Biochemist: Which surface does this 66-residue minibinder cover? Its target is an Fe-S metabolism associated domain-containing protein from Gammaproteobacteria.

Target sequence: MTGLTLLMVDTDQTLQQIKQQQLPILIQTTDWQSKYRILMQLGKGVPAFTTDLQRDEFLIAGCDSKAWLLHEYHQQSGRHYWAFDSEARIIKGLVLLALCQLNGLTNTELVQINFSQLFALPGVQQNLSPSRQNGLHAVLKKLSQQAGLPG

Starting binder: MTAEELLREIKEKHGKPEQFEDLLEYVLESEPEEREEIGKDLISDLFDPGTPEDRAFRALLKAILQ

A model of the two together, with the target as the first chain:
């Protein structure tokens, strides 16, 4: 099993754990500071890519802090899978949470996702610095392109 | 200048006292060895460099963590 294959499998398992354990808590949280704390814990708690997987081909252009996004479309199942890492923990937390919605979906399922609201979490995204907001926009654009969706 | 004095000055000049208080509480609730790193993350995530808010929060963190 290659390092990339292991990363994609481990990421999907991590996303399922986030959906079961952290997402319900986050949905019940009302203030943005508590949401921010949960997201930081997600970003801190998920292991970073090993150095051999921090490849330039995965870097997202337009992020002030480095971010890596991997995408695989599995033709036999018709399903899309992603893996993501970022030097900015809040970006990592937000993108991992968003990938909980996207991972394993087919093209037909992806067209039903509202990508303009993918990182919408009341109060959190709007309180981020311009640099972080620009980074999220760059990730959003790349995810939309890889999902084969119109801008 | 103490952290309390800095917070009062920030409230008077910028009008965001509860936001800064909540962020300070988050830092102080963290384990002592993590506080500096968490503070740096907050600054990078929430403030535009060189703004009055950025400088005020940096000064607040410095006063509290020393």
């Amino acid at each position: 099993m290659t390092g990339l294959t292991l990363l994609m499998v481990d990421t999907d398992q991590t996303l399922q754990q986030i959906k079961q354990q952290q997402l319900p808590i986050l949905i019940q949280t009302t203030d943005w500071q508590s949401k921010y704390r949960i997201l930081m814990q997600l970003g801190k708690g998920v292991p970073a890519f090993t150095t051999d997987l921090q490849r330039d081909e995965f870097l997202i252009a337009g992020c002030d802090s480095k971010a890596w996004l991997l995408h695989e479309y599995h033709q036999q199942s018709g399903r899309h899978y992603w893996a993501f890492d970022s030097e900015a923990r809040i970006i990592k937390g937000l993108v991992l949470l968003a990938l909980c919605q996207l991972n394993g979906l087919t093209n037909t399922e992806l067209v039903q996702i509202n990508f303009s609201q993918l990182f919408a979490l009341p109060g959190v995204q709007q309180n981020l610095s311009p640099s972080r907001q620009n980074g999220l926009h760059a990730v959003l654009k790349k995810l939309s392109q890889q999902a084969g969706l119109p801008g | 200048m103490t952290a309390e004095e800095l917070l009062r000055e920030i409230k008077e000049k910028h009008g965001k006292p509860e936001q800064f208080e909540d962020l300070l509480e988050y830092v102080l609730e963290s384990e002592p060895e993590e506080r500096e790193e968490i503070g740096k993350d907050l600054i990078s995530d929430l403030f535009d460099p060189g703004t009055p808010e950025d400088r005020a929060f940096r000064a607040l963190l410095k006063a509290i963590l020393q």

Structural biologist: It covers a largely helical patch. The target's Trp32, Tyr36, Met40 and Ile90 offer aromatic and nonpolar surface, Arg37, Arg89 and Arg132 supply positive charge, and the stretch around Ser129 provides hydrogen-bonding groups. The binder meets it mainly with helices 2 and 3. All structures and effects here are computed predictions, unconfirmed by experiment.

Biochemist: Taking the starting binder as the running best, what does p.Ser44Glu do?

Structural biologist: Ser44, in helix 3, grazes target Ser129 and Arg132. Predicted binding is about the same, so serine stays. The glutamate forms a salt bridge with Arg132, perhaps too exposed to water to add much.

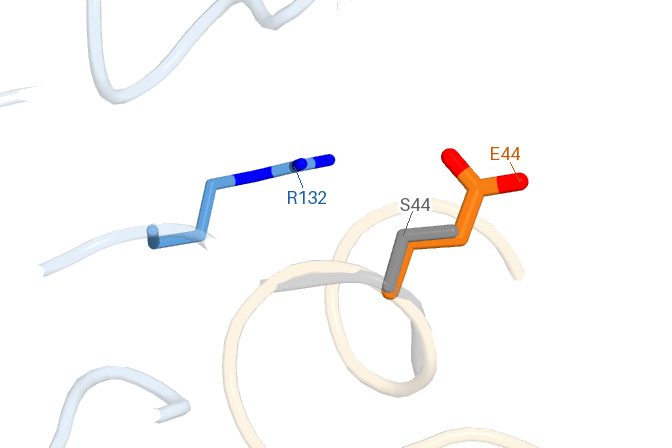
The p.Ser44Glu site beside target Arg132, with the old side chain gray, the new one orange and the target blue. The close-ups each come from a single predicted structure, whose polar contacts are dashed; only those that persist from model to model count as bonds in the text.

Biochemist: What about p.Glu34Leu with p.Glu37Phe?

Structural biologist: These helix 3 glutamates form salt bridges with target Lys44 and Arg89, respectively. The pair is predicted to destabilize the complex and is dropped. The variant cannot be placed reliably, so lost charge pairing is only a plausible explanation.

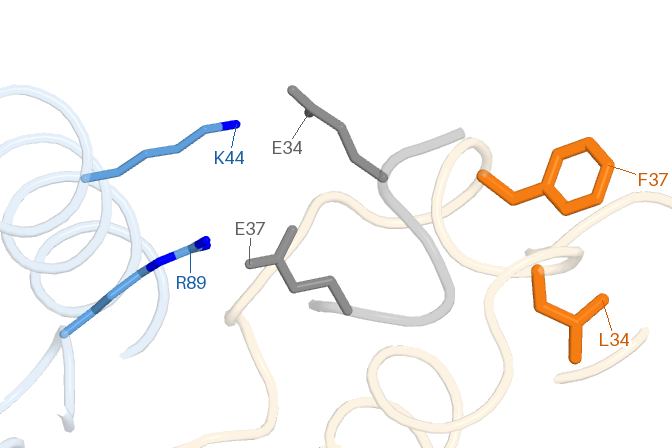
Mutations p.Glu34Leu and p.Glu37Phe, overlaid on the earlier pose, with target Lys44 and Arg89.

Biochemist: And p.Phe47Leu?

Structural biologist: Phe47 lies in a binder loop and just brushes target Ser129. Predicted binding hardly changes, and the running best stands. Leucine is equally peripheral, which may explain why, although binder Leu46 gains contact with target Tyr36.

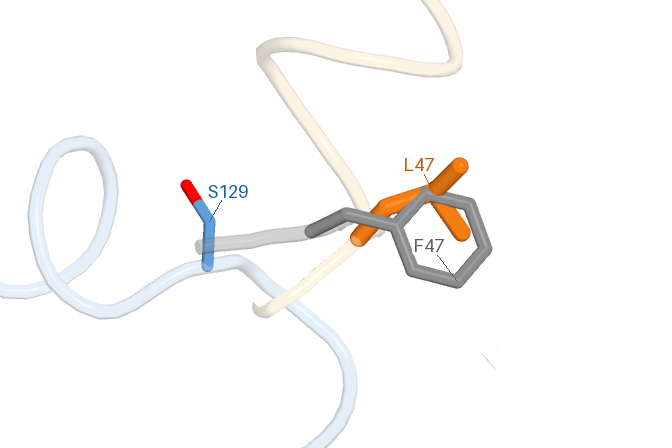
The p.Phe47Leu site with target Ser129.

Biochemist: How does p.Asp22Phe fare?

Structural biologist: Asp22, in helix 2, rests against target Gln33. The mutation is predicted to stabilize the complex, and this variant becomes the running best. The ring lies across target Trp32, Gln33, Tyr36 and Arg37, probably burying surface that a short, charged side chain covers poorly. Other contacts shift too: binder Gln19 gains a hydrogen bond to target Asn127, and binder Glu25 a salt bridge to Arg37, while the bridge to target Lys44 disappears.

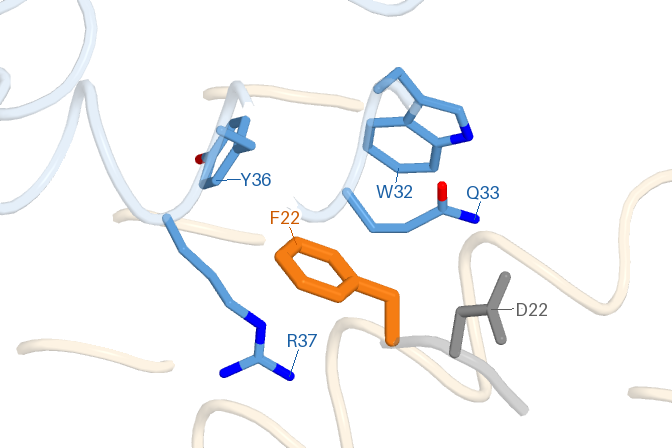
The p.Asp22Phe site with target Trp32, Gln33, Tyr36 and Arg37.

Biochemist: What happens with p.Ser44Asp and p.Asp48Glu?

Structural biologist: The backbone of binder Ser44 now hydrogen-bonds to target Ser129. Asp48, in the binder loop, touches target Pro130 and hydrogen-bonds to the backbone and side chain of Ser131. Predicted binding is essentially unchanged, so the pair is set aside. Both replacements reproduce the old contacts, apparently adding little.

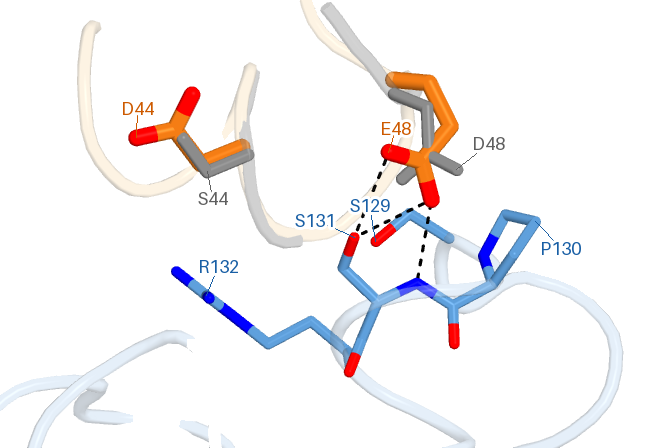
Mutations p.Ser44Asp and p.Asp48Glu with target Ser129, Pro130, Ser131 and Arg132.

Biochemist: And p.Phe22Tyr together with p.Asp41Gln?

Structural biologist: Phe22 covers the patch around target Trp32 and Tyr36, while Asp41, in helix 3, has a salt bridge to target Arg89. Predicted binding stays level, and neither mutation is kept. Tyr22 touches only target Gln33, but binder Gln41 lies against target Ala88 and Arg89 and hydrogen-bonds to the backbones of Glu87 and Arg89. Gains may offset losses, though the two effects cannot be separated.

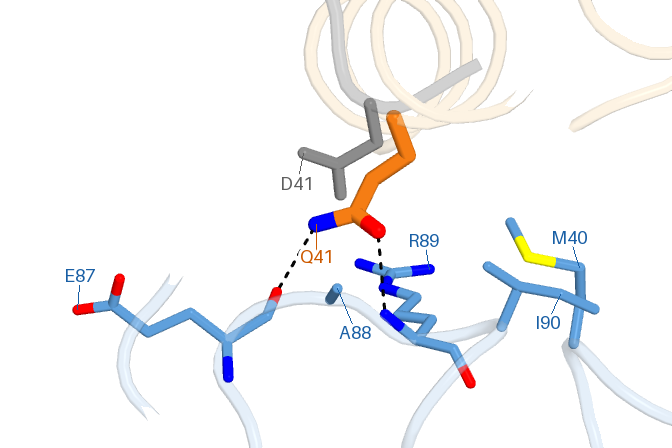
The p.Asp41Gln site with target Met40, Glu87, Ala88, Arg89 and Ile90.

Biochemist: What of p.His14Met with p.Asp45Asn?

Structural biologist: His14, in a binder loop, has no consistent target contact. Asp45, in helix 3, nestles against target Tyr36 and Ile90, hydrogen-bonds to Tyr36, forms a salt bridge with Arg132 and shares a backbone hydrogen bond with Ser129. Predicted binding is similar, leaving the running best in place. Met14 stays clear of the target, and Asn45 preserves the network, with a hydrogen bond to Arg132 replacing the salt bridge. Similar size and polarity seem sufficient here.

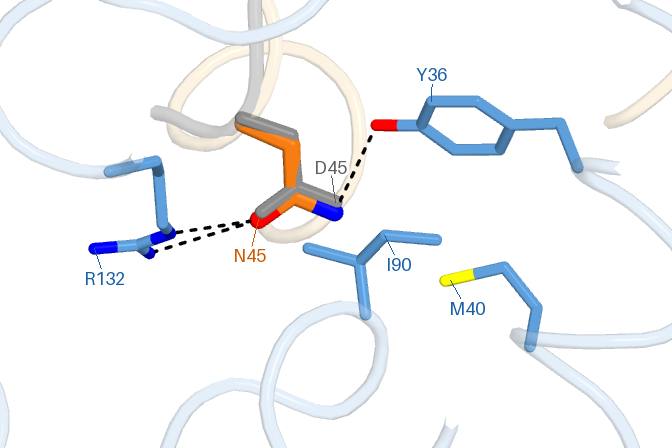
The p.Asp45Asn site with target Tyr36, Met40, Ile90 and Arg132.

Biochemist: How about p.Asp45Gln alone?

Structural biologist: It replaces the same aspartate linking target Tyr36 and Arg132. Predicted binding is far weaker, so aspartate stays. No dependable bound arrangement emerges, but since asparagine can fit, I suspect glutamine's extra methylene carries its amide beyond the required position.

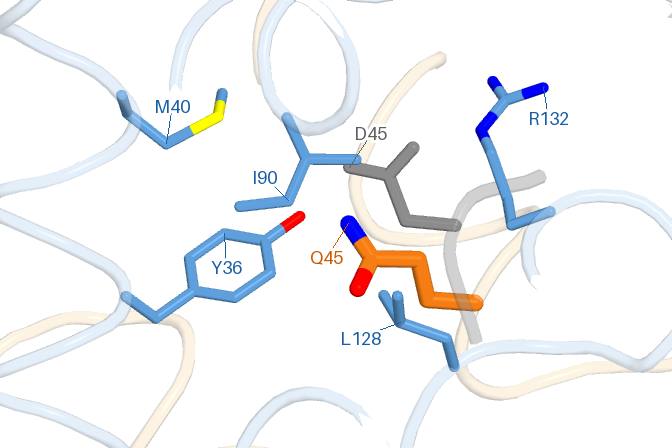
Mutation p.Asp45Gln, overlaid on the earlier pose, with target Tyr36, Ile90 and Arg132.

Biochemist: What does combining p.Ser44Asp and p.Asp45Asn give?

Structural biologist: Both original residues bond to target Ser129 through their backbones, and Asp45 also engages Tyr36, Ile90 and Arg132. The combination is predicted to destabilize the complex severely and is discarded. Its placement is uncertain, so contacts cannot explain the result. Each mutation is tolerated in an earlier pairing, which suggests that their effects depend on context.

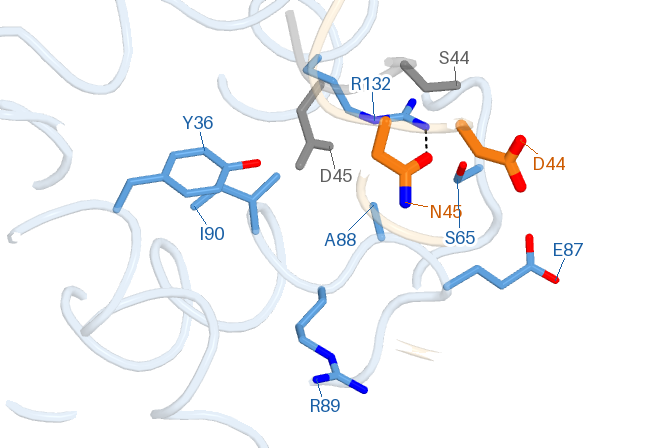
Mutations p.Ser44Asp and p.Asp45Asn with target Tyr36, Glu87, Arg89, Ile90 and Arg132.

Biochemist: And p.Asp41Glu with p.Asp48Glu?

Structural biologist: Binder Asp41 pairs with target Arg89, and Asp48 meets target Pro130 and Ser131. Predicted binding is stronger, and both mutations enter the running best. Glu41 keeps the salt bridge, lies along Arg89 and hydrogen-bonds to its backbone, while Glu48 repeats the old contacts. Extra reach at position 41 is a reasonable explanation, but no variant isolates it.

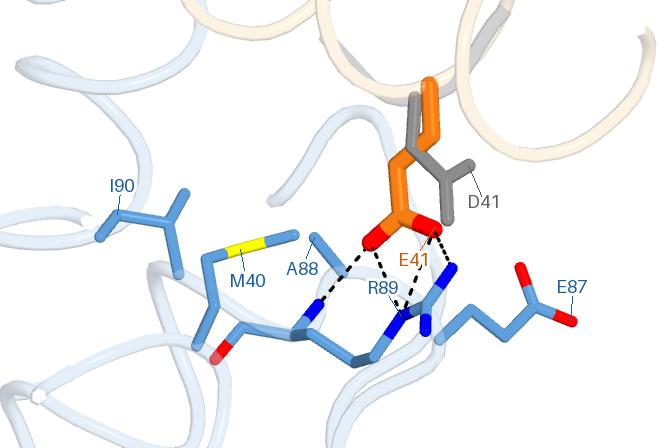
The p.Asp41Glu site with target Met40, Glu87, Ala88, Arg89 and Ile90.

Biochemist: What about p.Phe47Met and p.Phe57Ala?

Structural biologist: Binder Phe47 only skims target Ser129, and Phe57, in helix 4, makes no lasting contact with the target. Together the mutations are predicted to stabilize the complex, so both are carried forward. Met47 and Ala57 are just as peripheral, leaving the gain unexplained by contacts.

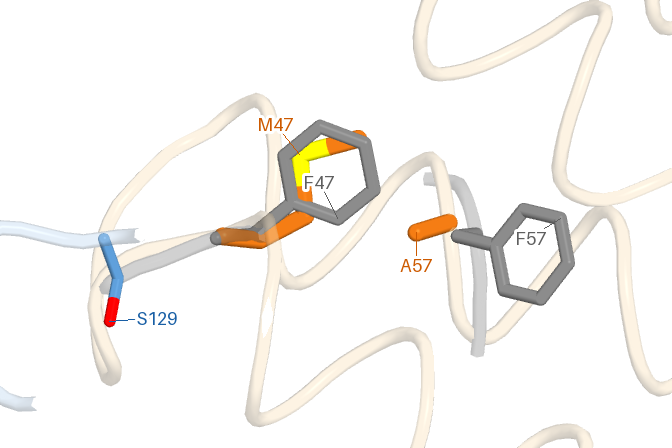
Mutations p.Phe47Met and p.Phe57Ala with target Ser129.

Biochemist: How does p.Glu29Asp with p.Asp45Lys compare?

Structural biologist: Glu29, in helix 2, forms a salt bridge with target Arg37, as Asp45 does with target Arg132. Predicted binding is much weaker, and the variant is rejected. The binder sits differently, with Asp29 pairing with target Arg89 and Lys45 finding no regular partner. A long, positive side chain probably suits the site beside Arg132 poorly, although both mutations could contribute.

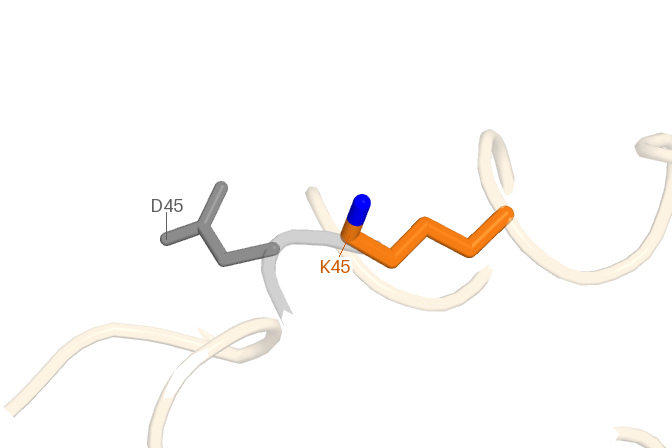
Mutation p.Asp45Lys, with the old binder overlaid on the new pose and no target residue near enough to draw.

Biochemist: And p.Glu41Phe plus p.Asp45Leu?

Structural biologist: These binder acids hold target Arg89 and Arg132, respectively, and Asp45 also bonds to Tyr36. The pair is predicted to destabilize the complex greatly, so both acids remain. Phe41 contacts target Met40, Ala88 and Arg89, while Leu45 contacts target Ile90 and Arg132 and keeps the backbone bond to Ser129. Nonpolar contact apparently cannot repay the lost salt bridges and side-chain hydrogen bonds.

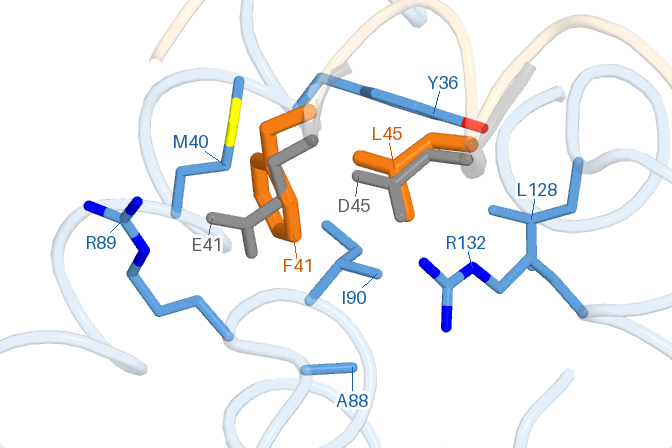
Mutations p.Glu41Phe and p.Asp45Leu with target Tyr36, Met40, Ala88, Arg89, Ile90 and Arg132.

Biochemist: What follows from p.Asp45Gly and p.Leu46Gln?

Structural biologist: Asp45 ties into target Tyr36 and Arg132, and its helix 3 neighbor Leu46 leans on target Trp32. Predicted binding is far weaker, and neither change is retained. The binder shifts to another pose, where neither new residue keeps hold of the target. Glycine removes the polar side chain and may loosen the helix, while glutamine is probably a poorer partner for tryptophan.

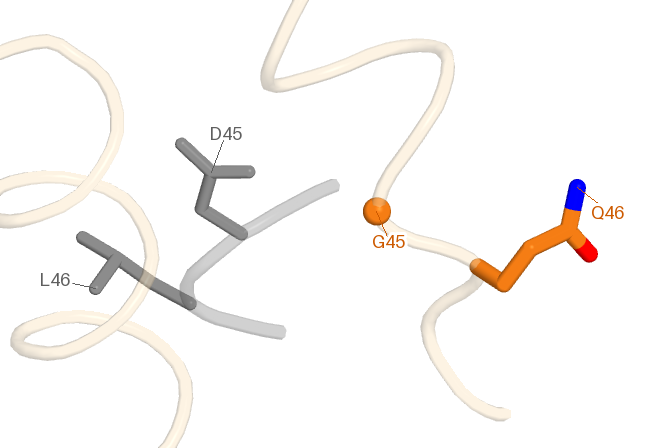
Mutations p.Asp45Gly and p.Leu46Gln, with the old binder overlaid on the new pose and no target residue within drawing range.

Biochemist: How do p.Ser44Asp and p.Asp45Asn behave on the present running best?

Structural biologist: Ser44 and Asp45 still bond to target Ser129, with Asp45 also engaging Tyr36, Ile90 and Arg132. This time predicted binding is about unchanged, and the pair is not adopted. The backbone bonds persist, and Asn45 hydrogen-bonds to target Tyr36 and Arg132. The binder now carries Glu41, Met47, Glu48 and Ala57, which together may make it more tolerant.

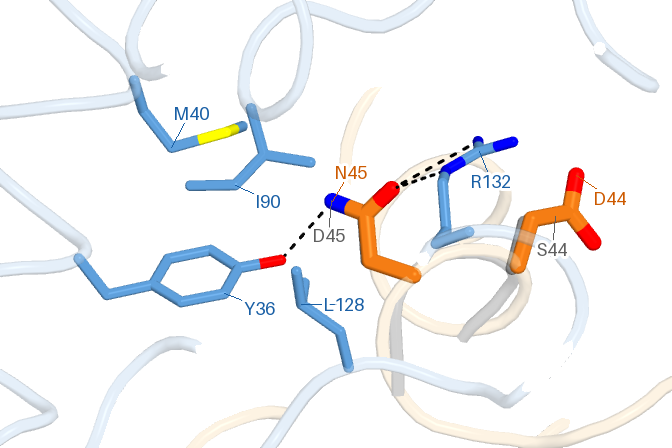
Mutations p.Ser44Asp and p.Asp45Asn with target Tyr36, Met40, Ile90, Leu128 and Arg132.

Biochemist: What about p.Phe22Ile with p.Leu42Arg?

Structural biologist: Phe22 spans target Trp32, Gln33, Tyr36 and Arg37, and Leu42, in binder helix 3, touches Tyr36 too. The variant is predicted to destabilize the complex sharply and is dropped. Ile22 no longer reaches Arg37. Arg42 hydrogen-bonds to target Tyr36 and contacts Met40, but brings positive charge near target Arg89. Repulsion and reduced coverage could both matter.

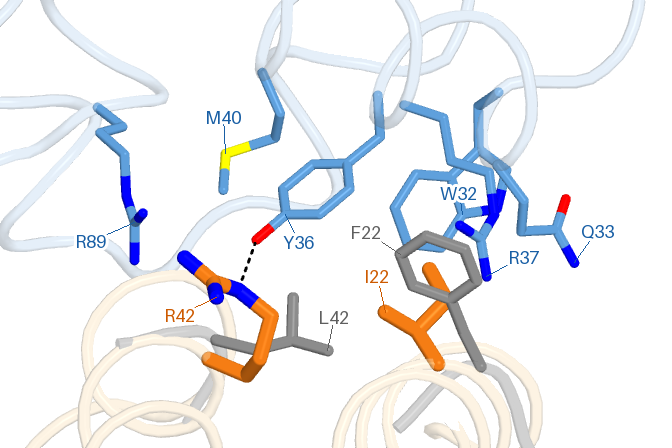
Mutations p.Phe22Ile and p.Leu42Arg with target Trp32, Gln33, Tyr36, Arg37, Met40 and Arg89.

Biochemist: And p.Phe22Asn with p.Pro49Leu?

Structural biologist: Phe22 covers that same patch, while Pro49, in the binder loop, lightly touches target Ser131. Predicted binding is much weaker, so the running best holds. Asn22 touches target Gln33 and hydrogen-bonds to Arg37, but leaves Trp32 and Tyr36. Binder Leu23 moves against those rings and Leu49 reaches Trp32, apparently without compensating. Losing proline may also alter the loop.

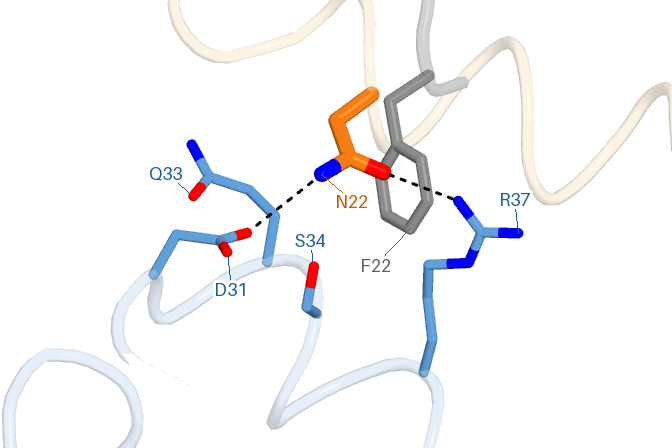
Mutation p.Phe22Asn, with the old binder overlaid on the new pose, beside target Asp31, Gln33, Ser34 and Arg37.

Biochemist: What does p.Asp45Tyr do?

Structural biologist: The aspartate sits among target Tyr36, Ile90, Ser129 and Arg132. Its replacement is predicted to destabilize the complex heavily and is not kept. There is no trustworthy pose to inspect, but the ring is probably too bulky for this polar niche.

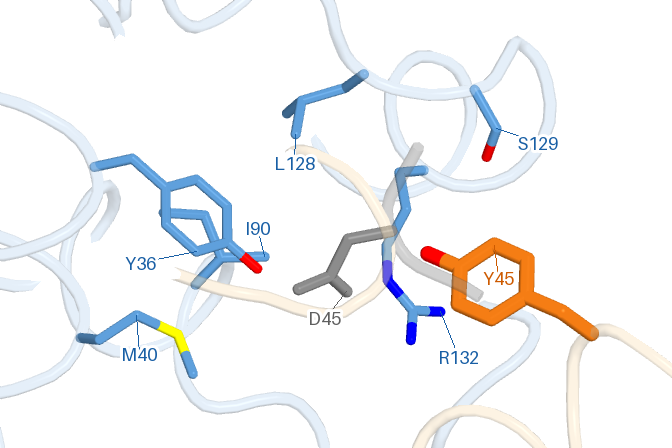
Mutation p.Asp45Tyr, overlaid on the earlier pose, with target Tyr36, Ile90, Ser129 and Arg132.

Biochemist: How about p.Glu29Asp with p.Leu46Phe?

Structural biologist: Binder Glu29 pairs with target Arg37, and Leu46 rests on target Trp32. Predicted binding is stronger, making this the running best. Asp29 keeps the salt bridge, while Phe46 reaches target Trp32, Tyr36 and Asn127. Binder Glu18 also settles against Trp32, and binder Tyr26 hydrogen-bonds to target Gln41, though binder Glu25 loses its bridge to Arg37. Broader aromatic contact may explain the gain, but the credit belongs to the pair.

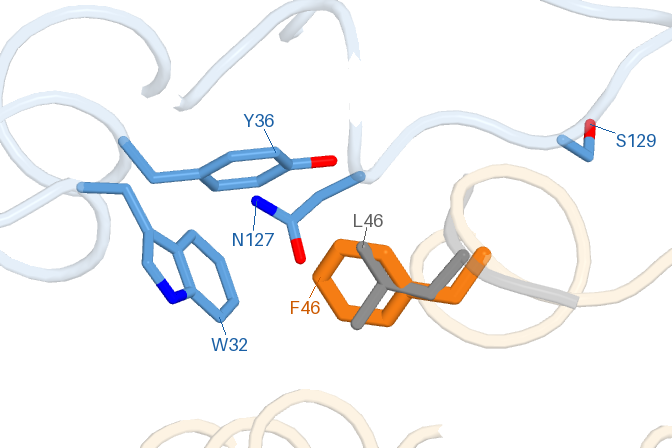
The p.Leu46Phe site with target Trp32, Tyr36, Asn127 and Ser129.

Biochemist: Which design comes out best overall?

Structural biologist: That one, with predicted binding far stronger than at the start and a confidently modelled interface. It carries p.Asp22Phe, p.Glu29Asp, p.Asp41Glu, p.Leu46Phe, p.Phe47Met, p.Asp48Glu and p.Phe57Ala.

Final binder: MTAEELLREIKEKHGKPEQFEFLLEYVLDSEPEEREEIGKELISDFMEPGTPEDRAARALLKAILQ

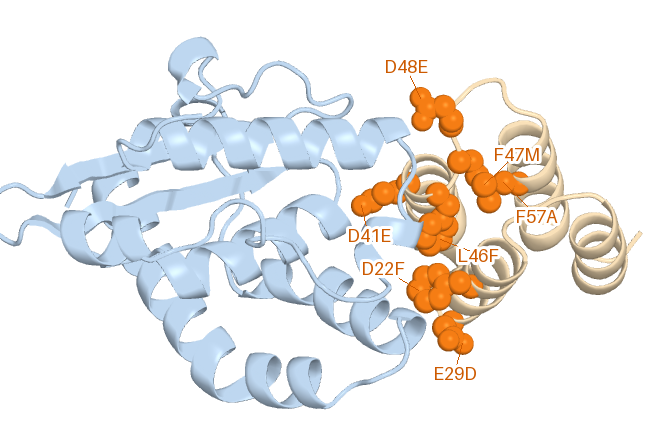
The whole final complex, with the target pale blue, the binder pale orange and side chains that differ from the start as orange spheres.

Biochemist: So what does this target want from a binder?

Structural biologist: The predictions favor aromatic side chains at binder positions 22 and 46, covering target Trp32 and Tyr36, with nonpolar Leu42 of the binder alongside. Around them they favor acids: position 29 facing target Arg37, glutamate at 41 reaching target Arg89, and position 48 bonding to target Ser131. At position 45 they favor a short polar residue between target Tyr36 and Arg132, with aspartate the dependable choice and asparagine tolerated only in some backgrounds. The preferences at 22 and 45 have support from single mutations, while the others rest on pairs and modelled contacts.

The predictions argue against longer, bulky or nonpolar residues or glycine at 45, and against giving up the ring at 22. They also disfavor variants that swap the acids of helix 3 for hydrophobic residues or put positive charge beside the target's arginines.